The surface covered by the binder lay mostly along one helix of the target, a MarR-family DNA-binding transcriptional regulator from Vibrio. Acidic residues marked one end of this patch, hydrophobic residues filled its middle, and glutamines and a lysine lay toward the other end. The structures were modeled, and every effect on binding described here is a prediction drawn from them, with nothing measured.

Target sequence: MKSSSIERHIAHLSQCLRETITTQMAKQHISLSFFQGLILLHIGEFERCTAHDLVVQTKKDKAQITRLVNELIELKMVVREKSQQDKRQSLLSLTDEGIVLFAQIKQLRAEIKQQMTQGLSDGQQQQLQQWLGVMERNLSH

Starting binder, a 73-residue minibinder: SLLRLFRRHSRRVLRHLPPEPGEDPAEIEREAFRAYLERARARGGGAPPSFREVAEIVVAVRPRLRRARARRR

Predicted structure:
């Protein structure tokens, strides 16, 4: 690509990544939307996941998070339990089927990461990650 | 036993995600258990395998086995 614009490259890469993940999920017969899969992945990564944790991690508003969580509960991928420490908080965890799906999504994303970083050394990947982090922090203030 | 618990978990995983044509379930279990032992040794042993840990290992082993079979051709 001849484009020199950093923000346009990031936008294009983000779309390519989303399309690639969606295609791989379909090939593995994973019947979740891209965002349902993203939420499932985040729930699997936390020990004590709340809806607030998901809002922070995904940058989606609370209404979107609530809808996606409820969809995953209806699909029997996620269960909601009241916190023993605070009955107003709900803890989210995966069912057995949810855990297997989490493992599938985690693996396919790891394979896509290897594909997209071909030709980059470990040091180049570390430096790229640092640069992306700076840009994220600049836009979050 | 450690092996018995691991096999129970791996069989649960394969019920949810059955082997595809060309895959050998016994090979998957052996390679997954070997990978689990490597991880357990690297962290100094400790806790028995959780269902989540076994699911991650079984799912990761399958594409490695597919690539190994493809390279023999």
């Amino acid at each position: 690509m001849k484009s020199s614009s950093i923000e346009r490259h990031i936008a294009h890469l983000s779309q390519c990544l989303r399309e690639t993940i969606t295609t791989q999920m379909a090939k593995q017969h994973i019947s979740l939307s891209f965002f349902q899969g993203l939420i499932l992945l985040h729930i699997g990564e936390f020990e004590r996941c709340t809806a607030h944790d998901l809002v922070v991690q995904t940058k989606k508003d609370k209404a979107q998070i609530t809808r996606l969580v409820n969809e995953l509960i209806e699909l029997k991928m996620v269960v909601r339990e009241k916190s023993q420490q605070d009955k107003r908080q709900s803890l989210l965890s995966l069912t057995d089927e949810g855990i297997v799906l989490f493992a599938q999504i985690k693996q396919l994303r790891a394979e896509i990461k290897q594909q997209m970083t071909q030709g980059l050394s470990d040091g180049q990947q570390q430096q790229l990650q640092q640069w992306l982090g700076v840009m994220e922090r600049n836009l979050s203030h | 036993s450690l092996l018995r618990l691991f096999r129970r978990h791996s069989r649960r995983v394969l019920r949810h995600l059955p082997p595809e044509p060309g895959e050998d379930p016994a090979e998957i279990e052996r390679e997954a258990f070997r990978a689990y032992l490597e991880r357990a040794r690297a962290r100094g042993g400790g806790a028995p395998p959780s269902f989540r840990e076994v699911a991650e290992i079984v799912v990761a082993v399958r594409p490695r086995l597919r690539r190994a079979r493809a390279r023999r051709r």

The binder met the target's D96, E97, V100 and Q104 with its first helix and the loop after it. Its third helix lay across the stretch from D96 to Q107 and also reached the target's G44. Each step made one edit to the baseline, meaning the best design so far, and was judged against it.

## Step 1: A70R

When A70R was introduced into the starting design, predicted binding was essentially unchanged. This position lay near the end of the binder's third helix, where neither alanine nor the long, charged arginine kept up any contact with the target. The edit was not kept.

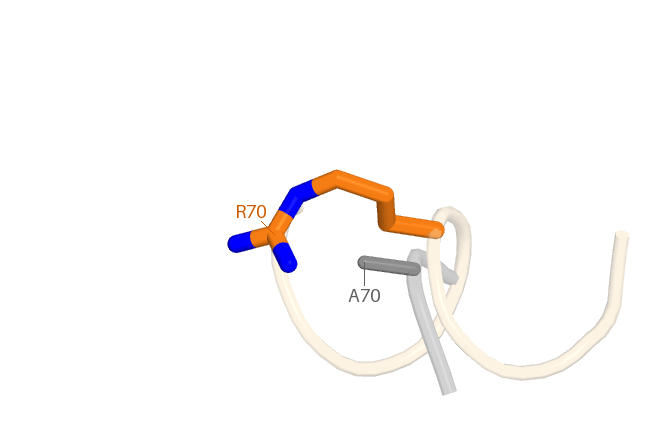
A70R, with no target residue near enough to draw; in the close-ups, the old side chain is gray, the new one orange and target residues blue. Here and below, any dashes link polar atoms that lie close in one sampled model; the discussion ignores those that don't recur across predictions.

## Step 2: L17V

For L17V, the affinity prediction was a decline from the baseline. From the loop after the binder's first helix, leucine had rested against the target's V100 and Q104. The shorter valine reached only V100, so losing Q104 was the likely cost. Leucine stayed.

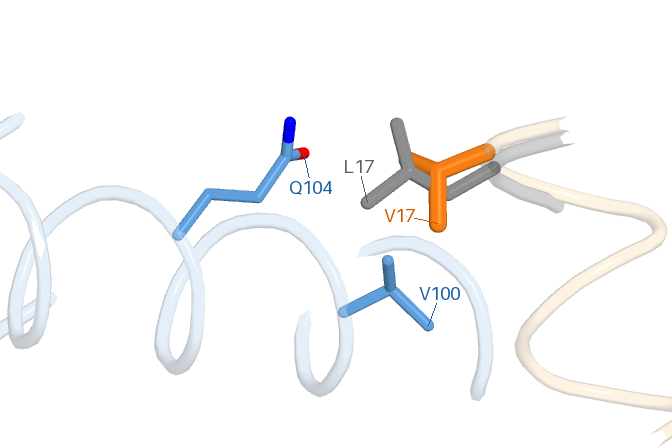
L17V beside the target's V100 and Q104.

## Step 3: A55R

It seemed that A55R left predicted affinity far lower. Alanine, in the binder's third helix, had only grazed the target's I99 and A103, and with arginine the complex could not be modeled reliably. There was probably no room for a long, charged side chain over this hydrophobic surface, so the light contact may have reflected a close fit. The edit was dropped.

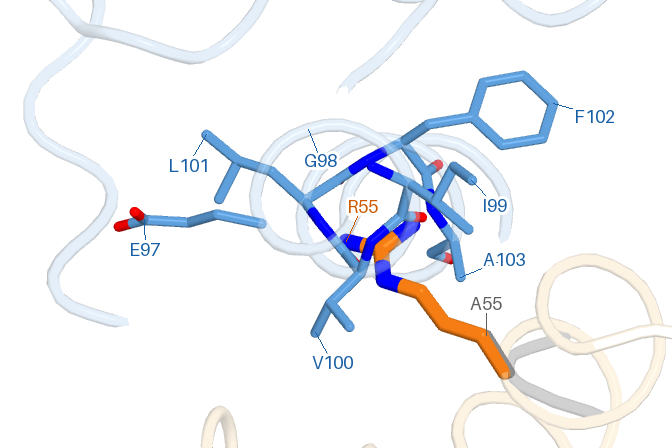
A55R laid onto the baseline's pose, with target residues E97 through A103.

## Step 4: A60S

The A60S variant kept its predicted affinity. Alanine and serine both just brushed the target's Q107 from the third helix, and the added hydroxyl found no hydrogen-bond partner on the target. The baseline remained as it was.

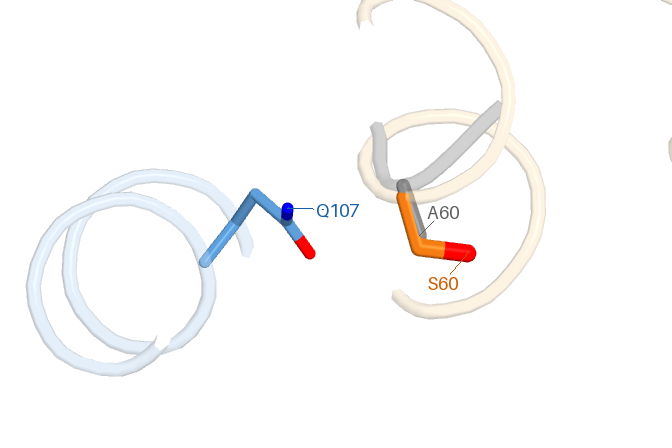
A60S near the target's Q107.

## Step 5: R52Q

The complex with the binder bearing R52Q was predicted to be tighter than the baseline's. In the third helix, glutamine did what arginine had done, hydrogen-bonding to the backbone of the target's G44 and lying against I99 and F102. The contacts therefore did not explain the gain, although a neutral side chain may be easier to accommodate beside hydrophobic residues. R52Q was carried forward into a new baseline.

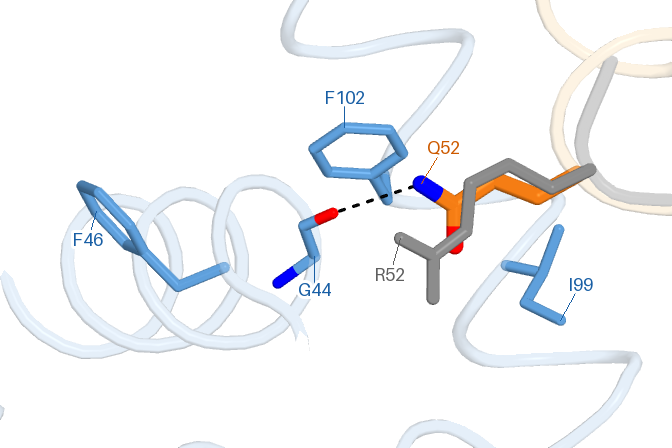
R52Q among the target's G44, F46, I99 and F102.

## Step 6: A26E

With A26E added to the new baseline, modeled binding stayed about the same. The position belonged to the binder's second helix and had no lasting contact with the target before or after, leaving the new negative charge without a partner there. Alanine was retained.

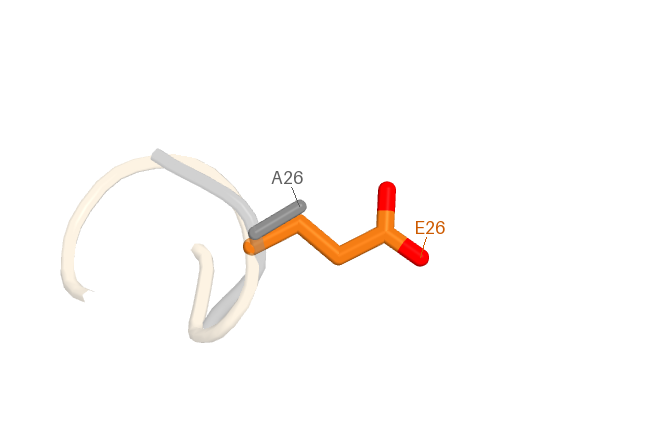
A26E, with no target residue within drawing range.

## Step 7: F51L

The computed verdict on F51L was a drop in affinity. Phenylalanine, in the binder's third helix, had sat against the target's D96 and I99, and leucine touched the same residues. The difference may have lain in the fit, since a branched side chain cannot offer the broad, flat face of a ring. Phenylalanine stayed.

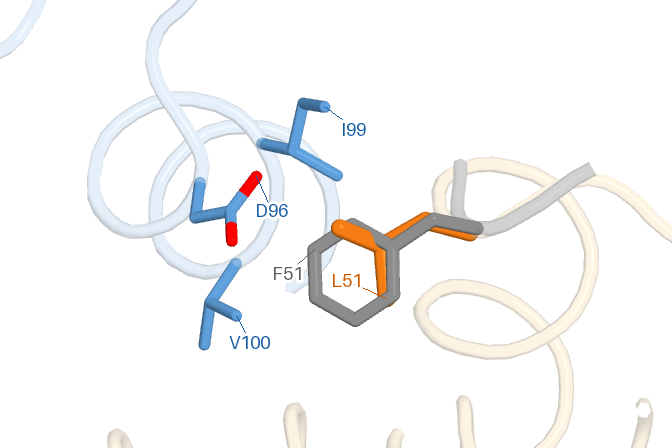
F51L with the target's D96, I99 and V100.

## Step 8: G45R

G45R appeared to leave predicted affinity where it was. Neither glycine nor arginine engaged the target in any sustained way from this binder loop, which probably explains why so great a change in size and charge mattered so little. It was not adopted.

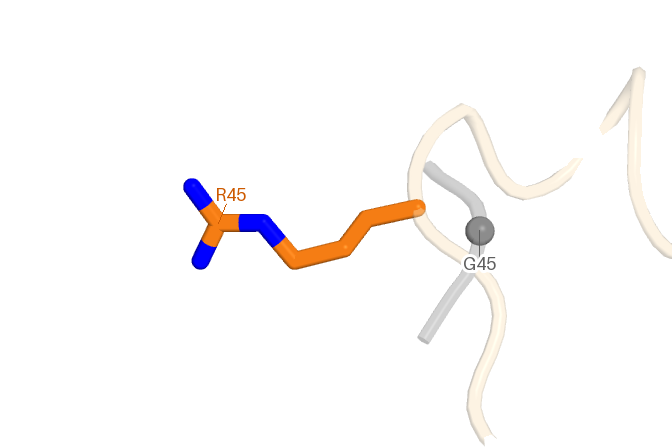
G45R, with no target residue close enough to show.

## Step 9: L17T

The L17T variant held on to its predicted affinity. Threonine preserved the loop's contact with the target's V100, and it replaced leucine's packing against Q104 with a hydrogen bond. Threonine and valine are nearly the same size, so comparison with step 2 suggested that reaching Q104 was what counted, whether through length or through a hydroxyl. With no gain, leucine remained.

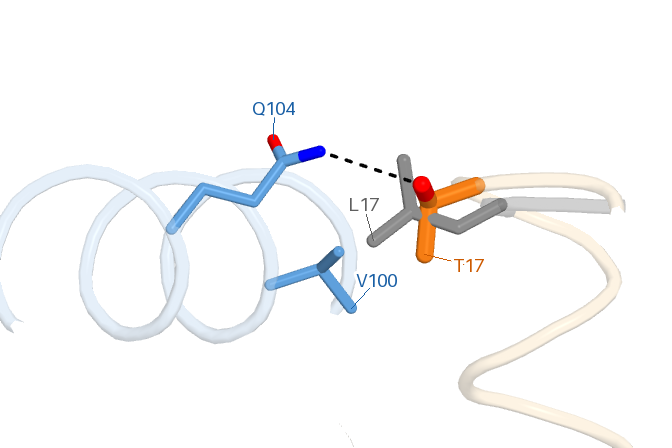
L17T next to the target's V100 and Q104.

## Step 10: P63A

The target was predicted to form a tighter complex with the binder bearing P63A. Proline, in the third helix, had only skimmed the target's Q107 and E111, whereas alanine settled against Q107. Proline lacks the backbone NH used in helical hydrogen bonding, so removing it may also have let the helix sit more regularly. P63A joined R52Q in the baseline.

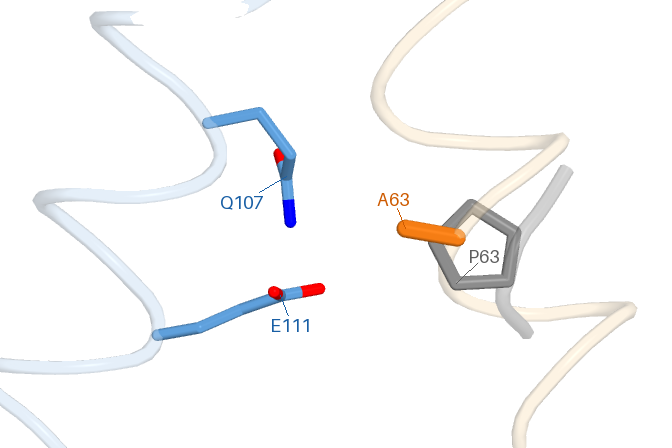
P63A facing the target's Q107 and E111.

## Step 11: V59A

When V59A was made in this baseline, predicted binding hardly moved. Valine had contacted the target's A103 and Q107 from the third helix, and alanine kept only A103. Meanwhile the binder's V13 came to rest against the target's V100, which may have offset the loss. Valine was kept.

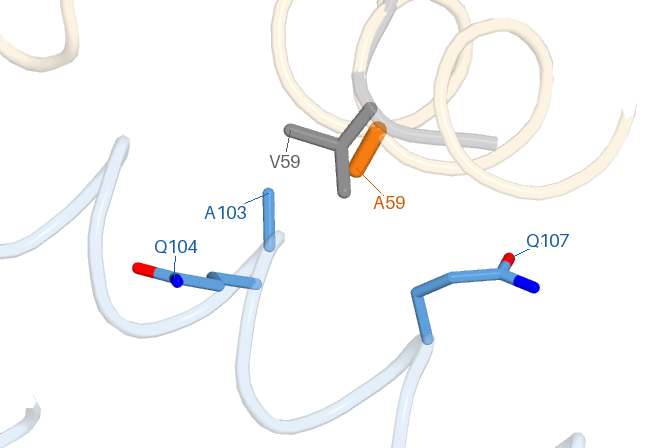
V59A with the target's A103, Q104 and Q107.

## Step 12: F51Y

The affinity prediction for F51Y showed no real departure from the baseline. Tyrosine maintained the ring's contacts with the target's D96 and I99 and added a hydrogen bond to the D96 backbone. That bond brought no evident benefit, perhaps because a polar group must give up water to form it. Unlike leucine, though, this aromatic replacement was tolerated. The baseline kept phenylalanine.

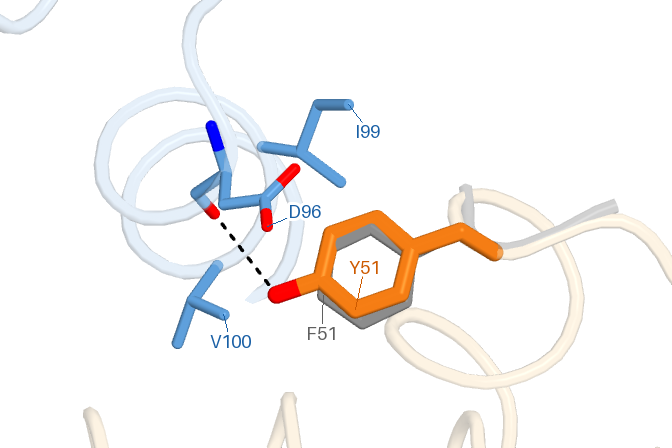
F51Y beside the target's D96, I99 and V100.

## Step 13: A63V

It seemed that A63V left modeled affinity at the same level. Valine retained alanine's contact with the target's Q107 and extended to E111, to no clear advantage. This fitted the idea that step 10 owed more to removing proline and meeting Q107 than to anything unique to alanine. Alanine stayed.

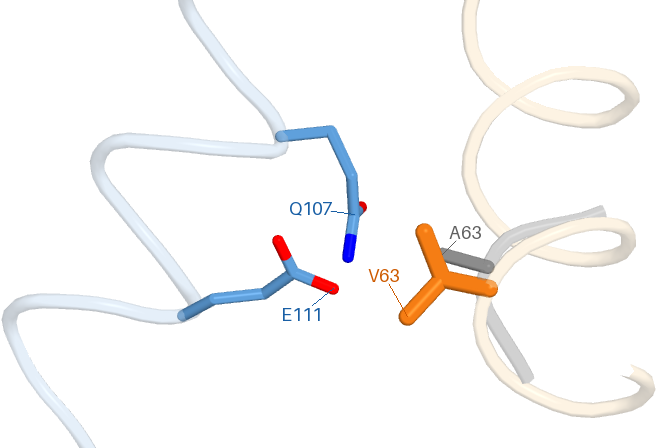
A63V near the target's Q107 and E111.

## Step 14: R12D

The R12D variant lost a great deal of predicted affinity. Arginine, in the binder's first helix, had formed a salt bridge with the target's D96, and the aspartate variant yielded no trustworthy bound arrangement. Reversing the charge presumably removed that attraction and brought a negative group toward an acidic patch. The edit was discarded.

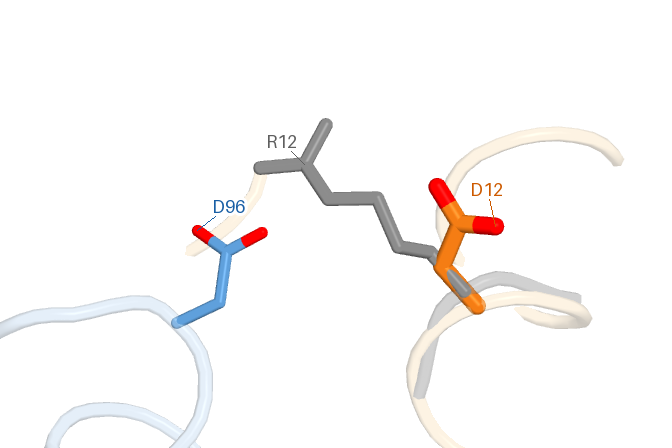
R12D laid onto the baseline's pose, with the target's D96.

## Step 15: F51N

The complex with the binder bearing F51N was computed to be looser than the baseline's. The small, polar asparagine made only glancing contact with the target's D96 and I99. The binder's R12 also lost its salt bridge to D96, and its H16 lost contact with that same residue. The ring thus seemed to help hold the first helix against the target, and it was retained.

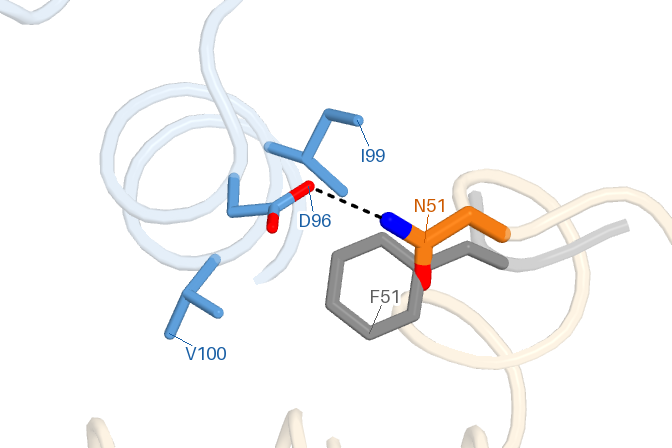
F51N with the target's D96, I99 and V100.

## Step 16: V13Y

When V13Y was introduced, predicted binding weakened. Valine, in the first helix, had been at the fringe of the target's V100, and tyrosine leaned on it more fully. However, the binder's H16 lost its contact with the target's E97, suggesting that the bulky ring made its own contact at a neighbor's expense. Valine remained.

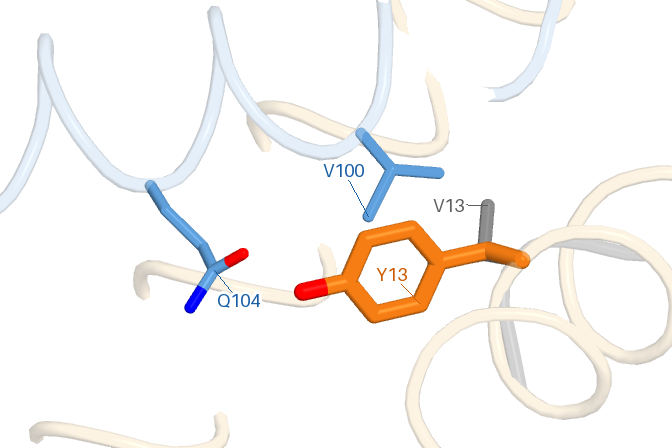
V13Y beside the target's V100 and Q104.

## Step 17: F51E

For F51E, the prediction was a steep fall in affinity. Phenylalanine's seat on the target's D96 and I99 gave way to a model with no dependable placement of the binder. Glutamate probably combined the loss of the ring with repulsion from D96, which would explain why it fared worse than the neutral replacements. It was not carried forward.

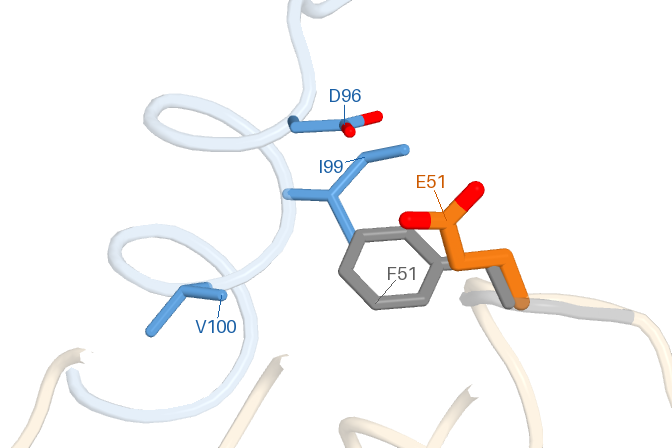
F51E laid onto the baseline's pose, with the target's D96, I99 and V100.

## Step 18: E56W

E56W appeared to leave predicted affinity lower. From the third helix, glutamate had lain against the target's F102 and formed a salt bridge with K106. Tryptophan still touched K106, but it could not pair with the charge and no longer met F102. Its larger surface apparently did not repay those losses, and glutamate stayed.

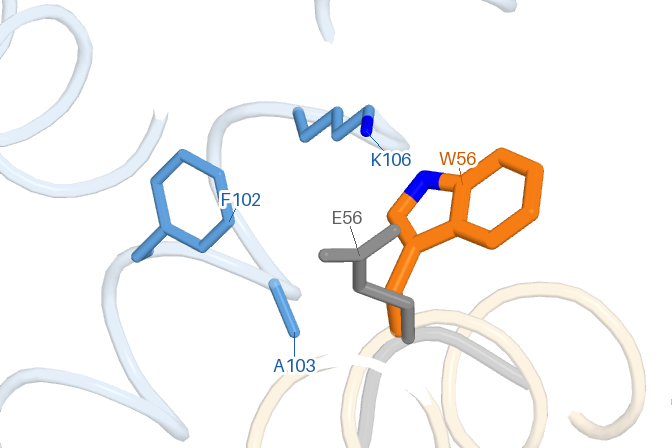
E56W with the target's F102, A103 and K106.

## Step 19: Q52M

The Q52M variant retained its predicted affinity. Methionine lay against the target's G44, I99 and F102 but lacked glutamine's hydrogen bond to the G44 backbone. That bond therefore looked replaceable by nonpolar contact. What glutamine and methionine shared, and arginine lacked, was a neutral side chain of moderate length. Glutamine was kept.

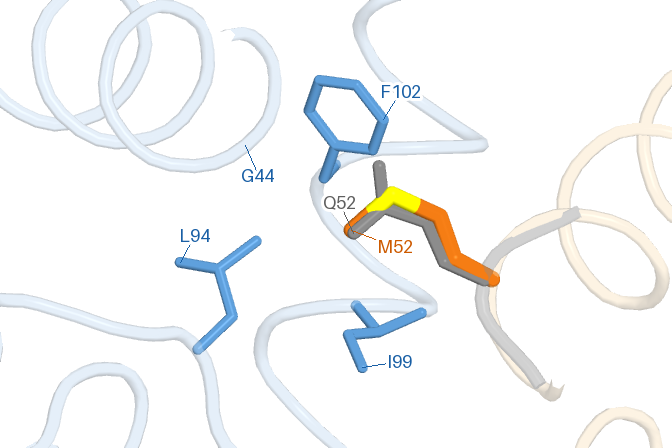
Q52M among the target's G44, L94, I99 and F102.

## The resulting design

The best design overall carried R52Q and P63A. It was predicted to bind better than the starting design, and its interface was modeled with confidence.

Final binder sequence: SLLRLFRRHSRRVLRHLPPEPGEDPAEIEREAFRAYLERARARGGGAPPSFQEVAEIVVAVRARLRRARARRR

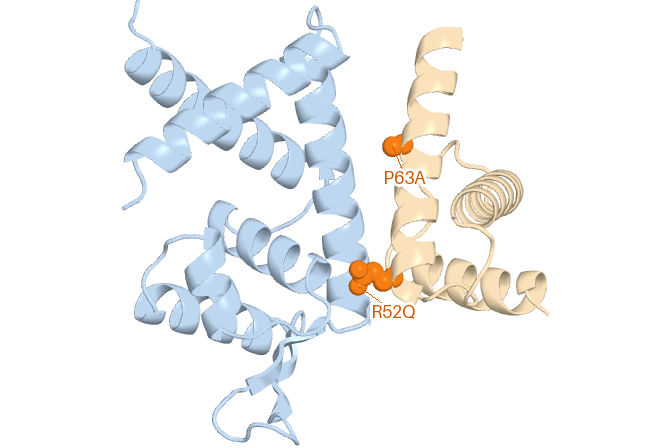
The whole final complex, with the target in pale blue, the binder in pale orange and the side chains that differ from the start as orange spheres.

## What the target wanted

The predictions favored complementary charges on either side of the hydrophobic patch, with the binder's R12 paired to the target's D96 and its E56 to K106. Between them they favored an aromatic ring, phenylalanine or tyrosine, at binder position 51 over D96 and I99. Position 52 did best with neutral glutamine or methionine against G44, I99 and F102, and position 55 with a small alanine.

Position 17 was best served by a side chain that met both V100 and Q104, as leucine and threonine did. The binder's H16 covered D96, E97 and V100 in the final model, although it was never edited. Near Q107, alanine or valine was preferred to proline at position 63, and either served at position 59.

The predictions argued most strongly against acidic residues at binder positions 12 and 51, near D96, and against arginine at 55. They also disfavored giving up the ring at 51, valine at 17, and bulky aromatics at 13 and 56. Edits away from the interface, at 26, 45 and 70, or at its edge, at 60, made no appreciable difference to predicted binding.